Nanobody mutations against a Trametes Copia-like protein

A tryptophan on a helix, with a phenylalanine one turn away, marks this site on the Retrotransposon Copia-like N-terminal domain-containing protein from Trametes. Every structure and binding outcome here is a computed prediction, not an assay result.

Target, possibly a single domain: MAQSLDFPEMLLWPDYMHLLGHSNWSGWKRRIRLVCETRGLLAHLDGSTPRPMQSAAHAAQVEVWKRNDSWLRFLLAWNIANKVDISVEGIPAADIWHQLLVKYDRI

Starting nanobody: QVQLQESGGGLVQAGGSLRLSCKASGIIFGKLPFTWYRQAPGKERELVALITGGGRKVTVDSVKGRFTISRDNVQNTVYLEMNNLKPEDTAVYYCNAVTESDVRQYWGQGTQVTVSS

Predicted starting complex, target first:
Amino acid sequence: MAQSLDFPEMLLWPDYMHLLGHSNWSGWKRRIRLVCETRGLLAHLDGSTPRPMQSAAHAAQVEVWKRNDSWLRFLLAWNIANKVDISVEGIPAADIWHQLLVKYDRI
Amino acid sequence: QVQLQESGGGLVQAGGSLRLSCKASGIIFGKLPFTWYRQAPGKERELVALITGGGRKVTVDSVKGRFTISRDNVQNTVYLEMNNLKPEDTAVYYCNAVTESDVRQYWGQGTQVTVSS
Repeated sequence: MAQSLDFPEMLLWPDYMHLLGHSNWSGWKRRIRLVCETRGLLAHLDGSTPRPMQSAAHAAQVEVWKRNDSWLRFLLAWNIANKVDISVEGIPAADIWHQLLVKYDRI
Repeated sequence: QVQLQESGGGLVQAGGSLRLSCKASGIIFGKLPFTWYRQAPGKERELVALITGGGRKVTVDSVKGRFTISRDNVQNTVYLEMNNLKPEDTAVYYCNAVTESDVRQYWGQGTQVTVSS
């Protein structure tokens, strides 16, 4: 399911494709979800795949989860315009995503 | 024309500290995202830390709490402060910059960090 990702150079978009705000939210959201779907990370992004319990029996699963979370945090931080007011430092990708949904989605 | 120069690597004992620098020239520094990567012998290159032009920072979980990325836009330099170093941090560390308009990447030559037990 999870892939080994060495670096996200092919996933950096030009600045006109970065999240700017409400004006391009729908298109940007769709692109992020497509990238995640292609890599089997959509459930991680939306919080449906929580961090496994830390234990010796789950050590490998925790490490995979951490790598996927780091990759998603990089993807989000890299493709959001500098002026967008969002917290990214030190929080899981699903929490970043939730902030964006609250800010821009009509739920 | 764009050049990135890493420095600050070396040999250090476990538990020690190093500060890597990446000096940028030939580019408009203050809006570019910068990334530190590392590559250990026999392994693929991996992300370590990102700092955006706006100052957002992300670090990989394996170095969380030990490494800090920062930038000095007056000196055109990006830093990686590495504390509590472990033998598994041994690698060549590379600085990467990306021009956002056309997604062009620039790489430094790398600086070796060796952590002995």

Numbering is sequential along each chain, not by an antibody scheme. Initially, binder Leu47 and Leu50 cover target Phe74, binder Leu50 and Val98 meet target Trp78, and binder Arg56 hydrogen-bonds to a target loop's backbone. Each round mutates the baseline, the best binder so far.

Q: Would ordering threonine 99 to aspartate with glutamate 100 to arginine give a better predicted binder?

A: Yes, a better one, and both mutations carry forward. In CDR3, Glu100 sat near the like-charged target Asp15. Arg100 forms a salt bridge there and hydrogen-bonds to target His18 and the Trp78 backbone. Position 99 makes no steady contact either way. Charge pairing may help, but neither mutation is tested alone.

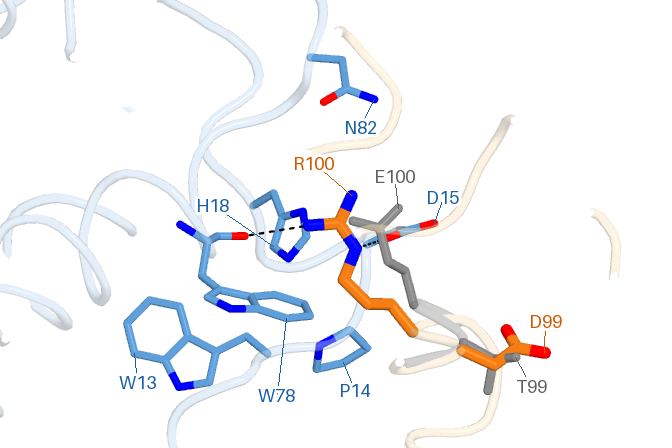
Glutamate 100 to arginine and threonine 99 to aspartate near target Asp15, His18 and Trp78, with old side chains gray, new ones orange and target residues blue. Throughout, dashed lines are the polar contacts of just the one model drawn; the text follows the consensus of the predictions, so the two can differ.

Q: What is the expected affinity change for threonine 35 to proline with threonine 52 to tyrosine?

A: A large decrease. Thr35 rested against target Phe74, while Thr52 grazed target Ala77 and Asn82. No reliable pose emerges. Proline might disturb the binder's strand, or tyrosine might crowd the interface.

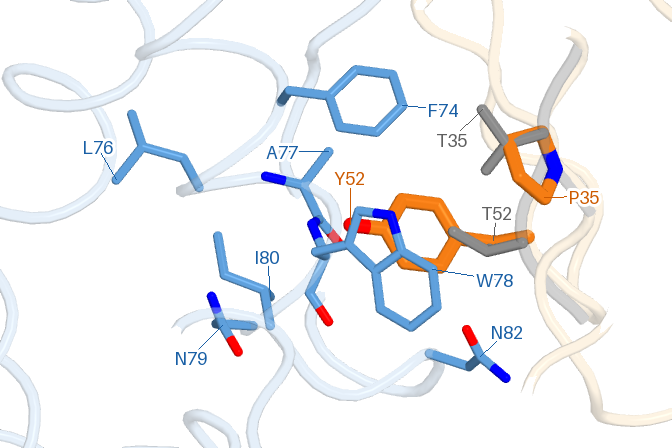
Threonine 52 to tyrosine and threonine 35 to proline, overlaid on the earlier pose near target Phe74, Trp78 and Asn82.

Q: With serine 101 to arginine, would the modelled binder hold on more firmly?

A: Yes, more firmly, and this becomes the baseline. Ser101 had no steady contact, whereas Arg101 brushes target Pro14 and Asp15. Attraction to the aspartate is plausible, though such light contact explains little.

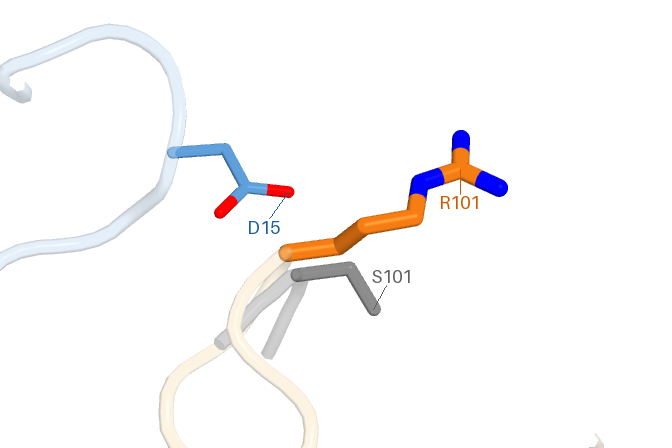
Serine 101 to arginine beside target Asp15.

Q: Where do glycine 53 to asparagine, threonine 59 to lysine and valine 103 to aspartate together land against the baseline?

A: Far below it, with no dependable predicted pose. Gly53 skimmed target Asn82, Thr59's backbone bonded to target Arg73, and Val103 lay against target Leu12 and Pro14. A charge on that nonpolar patch could be costly.

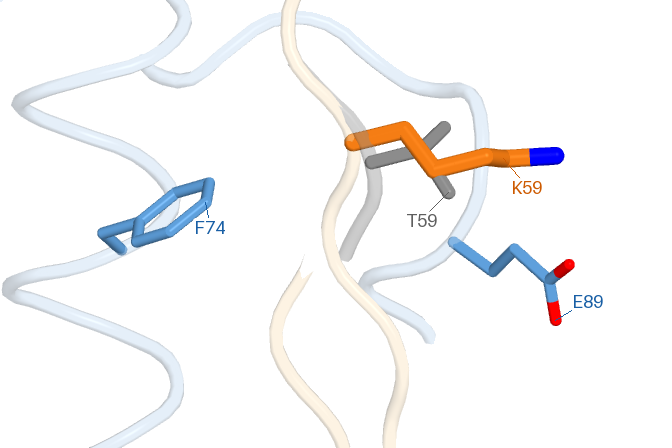
Threonine 59 to lysine near target Phe74 and Glu89.

Q: Suppose we swap glycine 30 to arginine, lysine 31 to asparagine, phenylalanine 34 to leucine and lysine 57 to threonine. Is that a predicted upgrade?

A: No, a large downgrade. Lys57 lay against target Glu89, an opposite charge, while the mutated CDR1 positions made little or no contact. Without a trustworthy pose, the cause stays open.

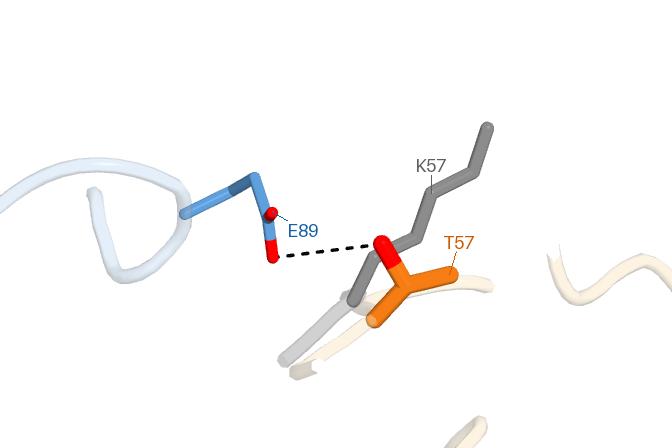
Lysine 57 to threonine beside target Glu89.

Q: Would ordering glycine 53 to proline with lysine 57 to threonine improve predicted binding?

A: No, it comes out far worse. Pro53 grazes target Asn82 as glycine did, and Thr57 hydrogen-bonds to target Glu89. However, binder Glu44 and Arg45 lose their salt bridges to target Arg67 and Asp6. A local hydrogen bond can accompany losses elsewhere.

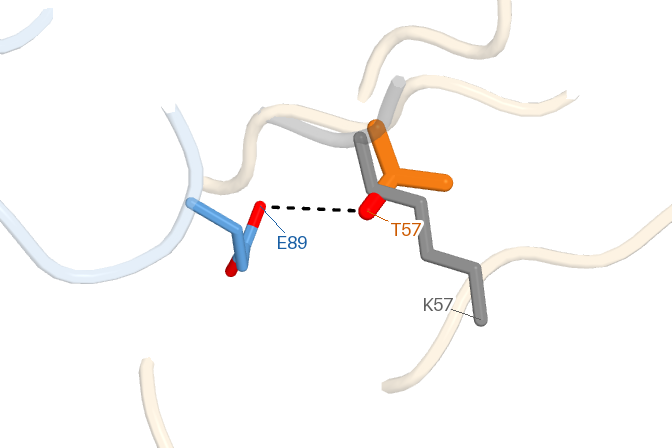
Lysine 57 to threonine with target Glu89.

Q: What affinity change is expected from lysine 57 to threonine, valine 98 to isoleucine and arginine 104 to valine?

A: A large decrease, with no credible pose. Lys57 touched target Glu89, Val98 touched target Trp78, and Arg104 had no steady partner. Thr57 recurs in these losses, making it suspect, but never appears alone.

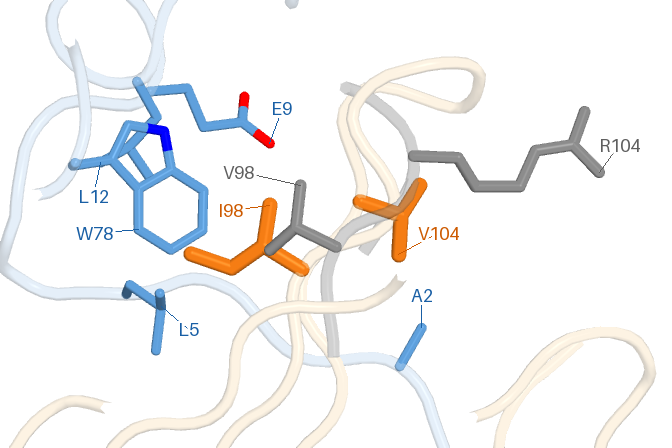
Valine 98 to isoleucine and arginine 104 to valine near target Glu9, Leu12 and Trp78.

Q: Given proline 33 to glycine, phenylalanine 34 to methionine and aspartate 102 to threonine, would the modelled grip be firmer?

A: Yes, firmer, and all three are kept. Pro33 pressed on target Trp78, which Gly33 only brushes. Positions 34 and 102 remain without steady contacts. Binder Arg100 trades its salt bridge with target Asp15 for a hydrogen bond to the target Ile80 backbone, perhaps because CDR3 has room to settle differently.

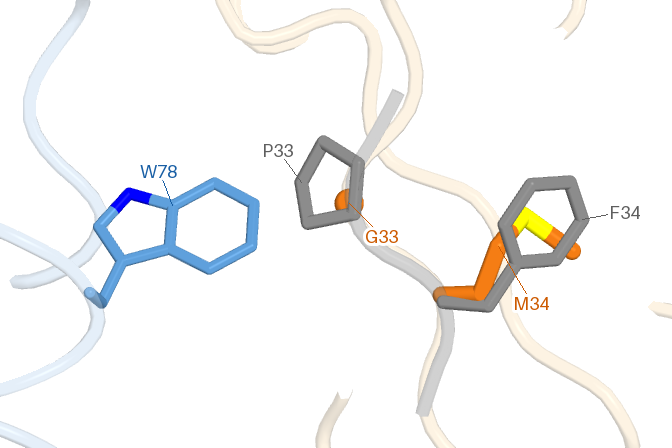
Proline 33 to glycine and phenylalanine 34 to methionine near target Trp78.

Q: Where do glycine 33 to proline, aspartate 99 to threonine, arginine 100 to glutamine and arginine 101 to serine place the binder?

A: Far below the baseline in predicted binding. Pro33 presses on target Trp78 again. Gln100 keeps a backbone bond to target Asp15 but lacks arginine's contacts with target His18, Trp78, Ile80 and Asn82. Ser101 only skims target Asp15, where arginine had settled, and Thr99 has no steady partner. Several earlier gains may be undone together.

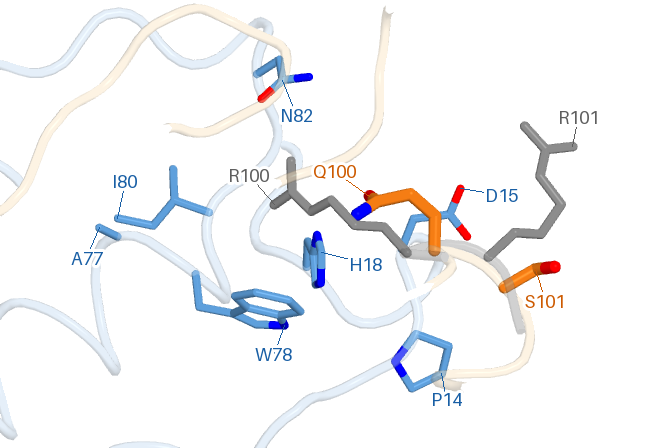
Arginine 100 to glutamine and arginine 101 to serine near target Asp15, His18 and Trp78.

Q: Suppose we try threonine 52 to tyrosine with arginine 101 to asparagine. Is an upgrade expected?

A: No, a large downgrade. Thr52 hydrogen-bonded to target Asn82. Tyr52 instead reaches target His18 and Trp78, where binder Arg100 loses contacts, suggesting competition for space. Asn101 gives up arginine's contact with target Asp15.

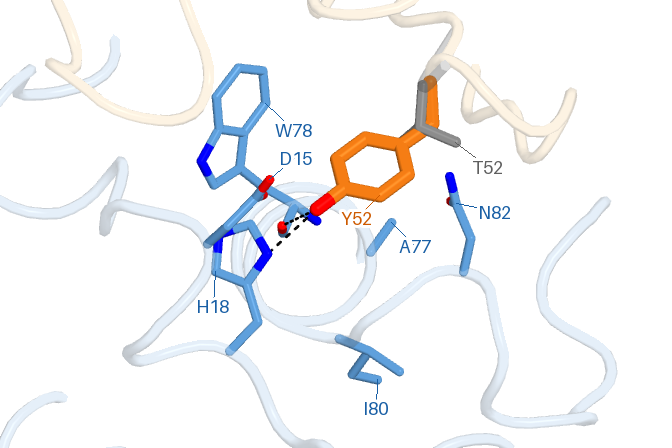
Threonine 52 to tyrosine near target His18, Trp78 and Asn82.

Q: Would ordering glycine 30 to arginine, leucine 32 to tyrosine, valine 98 to isoleucine and arginine 100 to glutamate give a better predicted binder?

A: Yes, a better one, and it becomes the baseline. Ile98 keeps valine's packing on target Trp78, while positions 30 and 32 still lack steady contacts. Glu100 loses target His18 but retains contact with target Asp15, Trp78 and Asn82, so positive charge appears optional here. Binder Tyr37, Gly54 and Arg56 gain hydrogen bonds to target Phe7, Asn82 and Ala77, respectively. No single mutation can take the credit.

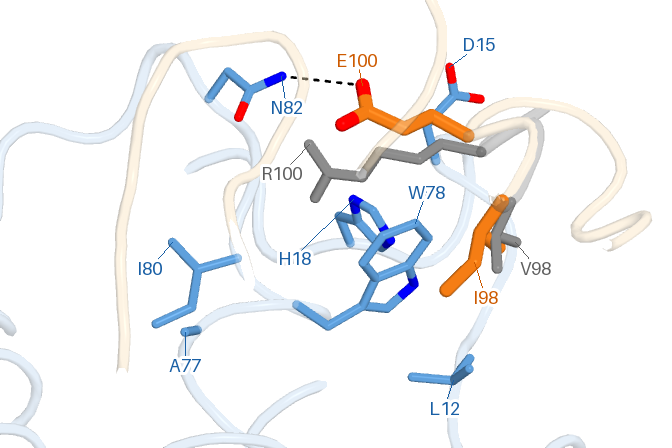
Arginine 100 to glutamate and valine 98 to isoleucine near target Asp15, Trp78 and Asn82.

Q: What is the expected affinity change for threonine 52 to asparagine, arginine 56 to lysine and valine 103 to tyrosine?

A: A large decrease, and the pose is uncertain. Arg56 bonded to the backbone of target Ala77, Ile80, Ala81 and Val84. Lysine keeps the charge but probably cannot span that network without arginine's broad guanidinium group. Thr52's bond to target Asn82 and Val103's fit against target Trp13 and Pro14 may also suffer.

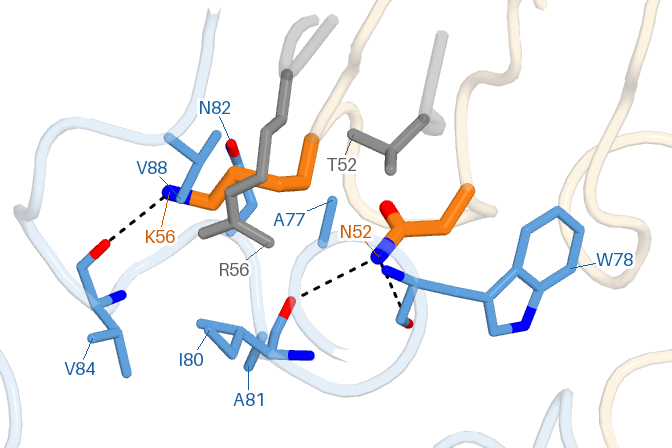
Arginine 56 to lysine and threonine 52 to asparagine near target Ile80, Asn82 and Val84.

Q: With threonine 52 to glutamate, valine 58 to isoleucine and isoleucine 98 to threonine, would the modelled binder hold more firmly?

A: No, far less firmly, with no convincing pose. Thr52 bonded to target Asn82, Val58 fitted against target Arg73 and Phe74, and Ile98 covered target Trp78. Smaller, polar threonine may cover that ring poorly.

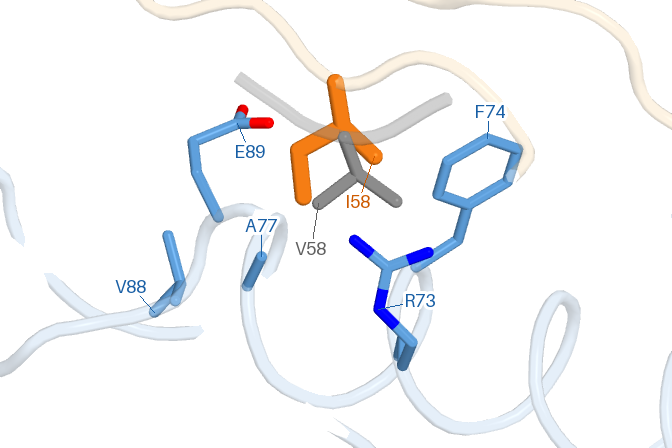
Valine 58 to isoleucine near target Arg73 and Phe74.

Q: Where does glycine 33 to tryptophan land relative to the baseline?

A: Far below it in predicted binding. Trp33 packs against target His18 and Trp78, where glycine made only glancing contact. Yet binder Tyr37, Gly54 and Arg56 lose their recently gained hydrogen bonds, suggesting that the bulky ring unseats the binder.

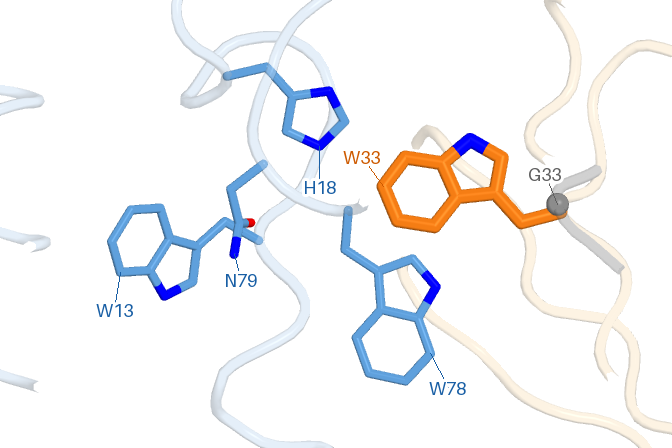
Glycine 33 to tryptophan near target His18 and Trp78.

Q: Suppose we introduce arginine 56 to tryptophan, lysine 57 to arginine and valine 58 to tyrosine. Is that a predicted upgrade?

A: No, a large downgrade, without a reliable pose. Tryptophan is unlikely to reproduce Arg56's bonds to the target backbone, and tyrosine may overfill Val58's place against target Arg73 and Phe74. Lys57 only skimmed target Val88 and Glu89.

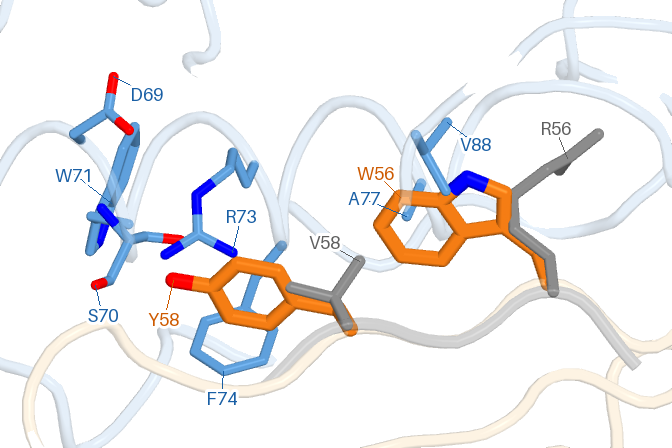
Arginine 56 to tryptophan and valine 58 to tyrosine, overlaid on the earlier pose near target Arg73, Phe74 and Val88.

Q: Would ordering glycine 53 to aspartate, glycine 54 to serine and valine 58 to phenylalanine improve predicted binding?

A: No, it is far worse. Asp53 loses a faint touch on target Asn82, Ser54 still bonds there, and Phe58 extends valine's packing to target Ser70. Binder Tyr37 and Arg45 lose their links to target Phe7 and Asp6, perhaps because added bulk tilts the binder.

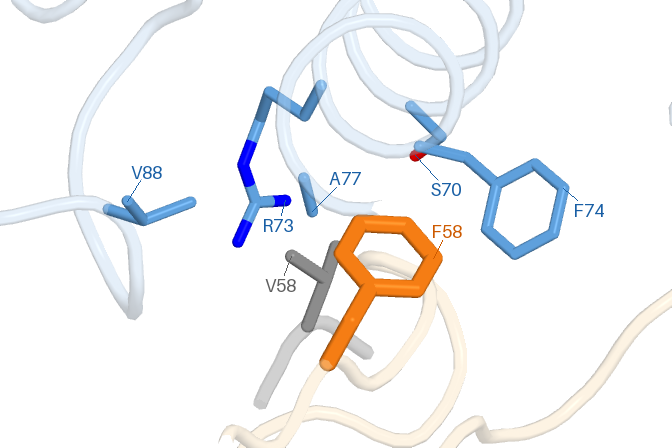
Valine 58 to phenylalanine near target Ser70, Arg73 and Phe74.

Q: What affinity change is expected from threonine 52 to arginine, valine 58 to tyrosine, arginine 101 to leucine and valine 103 to glutamate?

A: A large decrease, with no dependable pose. Larger residues replace Thr52 at target Asn82 and Val58 at target Phe74. Position 101 loses its charge near target Asp15, while 103 gains one at target Trp13 and Pro14. Any could contribute.

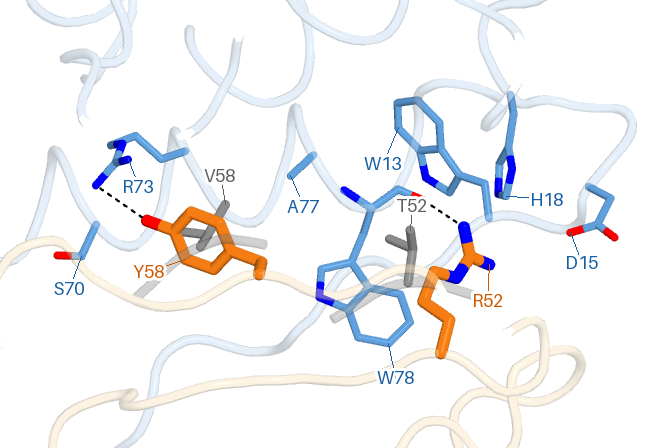
Threonine 52 to arginine and valine 58 to tyrosine near target His18, Arg73 and Trp78.

Q: With glycine 33 to leucine, would the modelled binder hold more firmly?

A: No, less firmly, though the drop is milder than with tryptophan. Leu33 packs on target Trp78, which glycine only brushed, but binder Tyr37 and Leu47 lose contacts with target Phe7, and binder Arg56 loses its bond to target Ala77. Again, bulk here seems to disturb distant contacts.

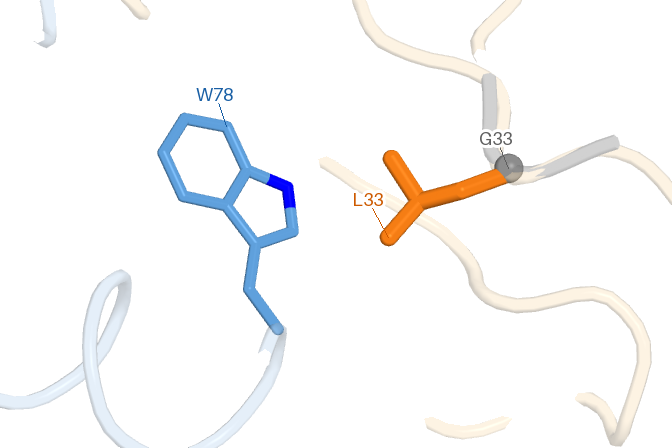
Glycine 33 to leucine beside target Trp78.

The best design comes from round eleven. Its modelled interface is confident, and its predicted binding is far better than at the start. It carries Arg30, Tyr32, Gly33, Met34, Ile98, Asp99, Arg101 and Thr102, with position 100 back at glutamate.

Final nanobody: QVQLQESGGGLVQAGGSLRLSCKASGIIFRKYGMTWYRQAPGKERELVALITGGGRKVTVDSVKGRFTISRDNVQNTVYLEMNNLKPEDTAVYYCNAIDERTVRQYWGQGTQVTVSS

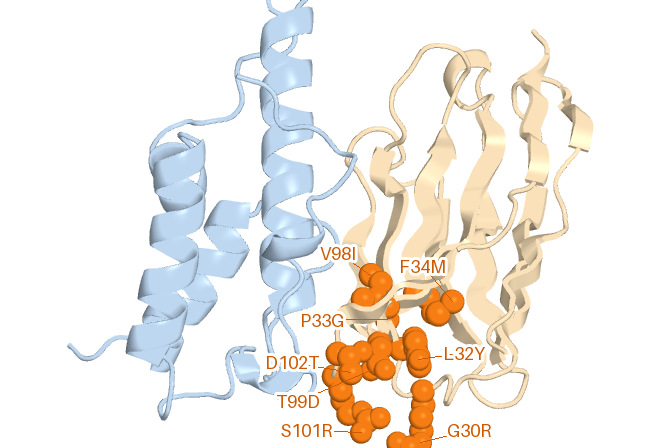
The final complex, with the target pale blue, the binder pale orange and side chains that differ from the start as orange spheres.

The predictions favor nonpolar cover for target Phe74 and Trp78, supplied by binder Leu47, Leu50, Val58 and Ile98, with Val103 against target Trp13 and Pro14. Around this core, they favor binder Arg56 bonding to the target backbone, and compact Thr52 and Gly54 at target Asn82. In the framework, binder Arg45 pairs with target Asp6, and binder Asp61 with target Lys66 and Arg73. Binder position 100 accommodates arginine or glutamate, while arginine beats serine at 101.

The clearest thing to avoid is bulk at binder position 33, where glycine beats both leucine and tryptophan. Replacing binder Thr52, Arg56, Lys57, Val58 or Val103 also looks unfavorable, though those mutations are only tested in combinations.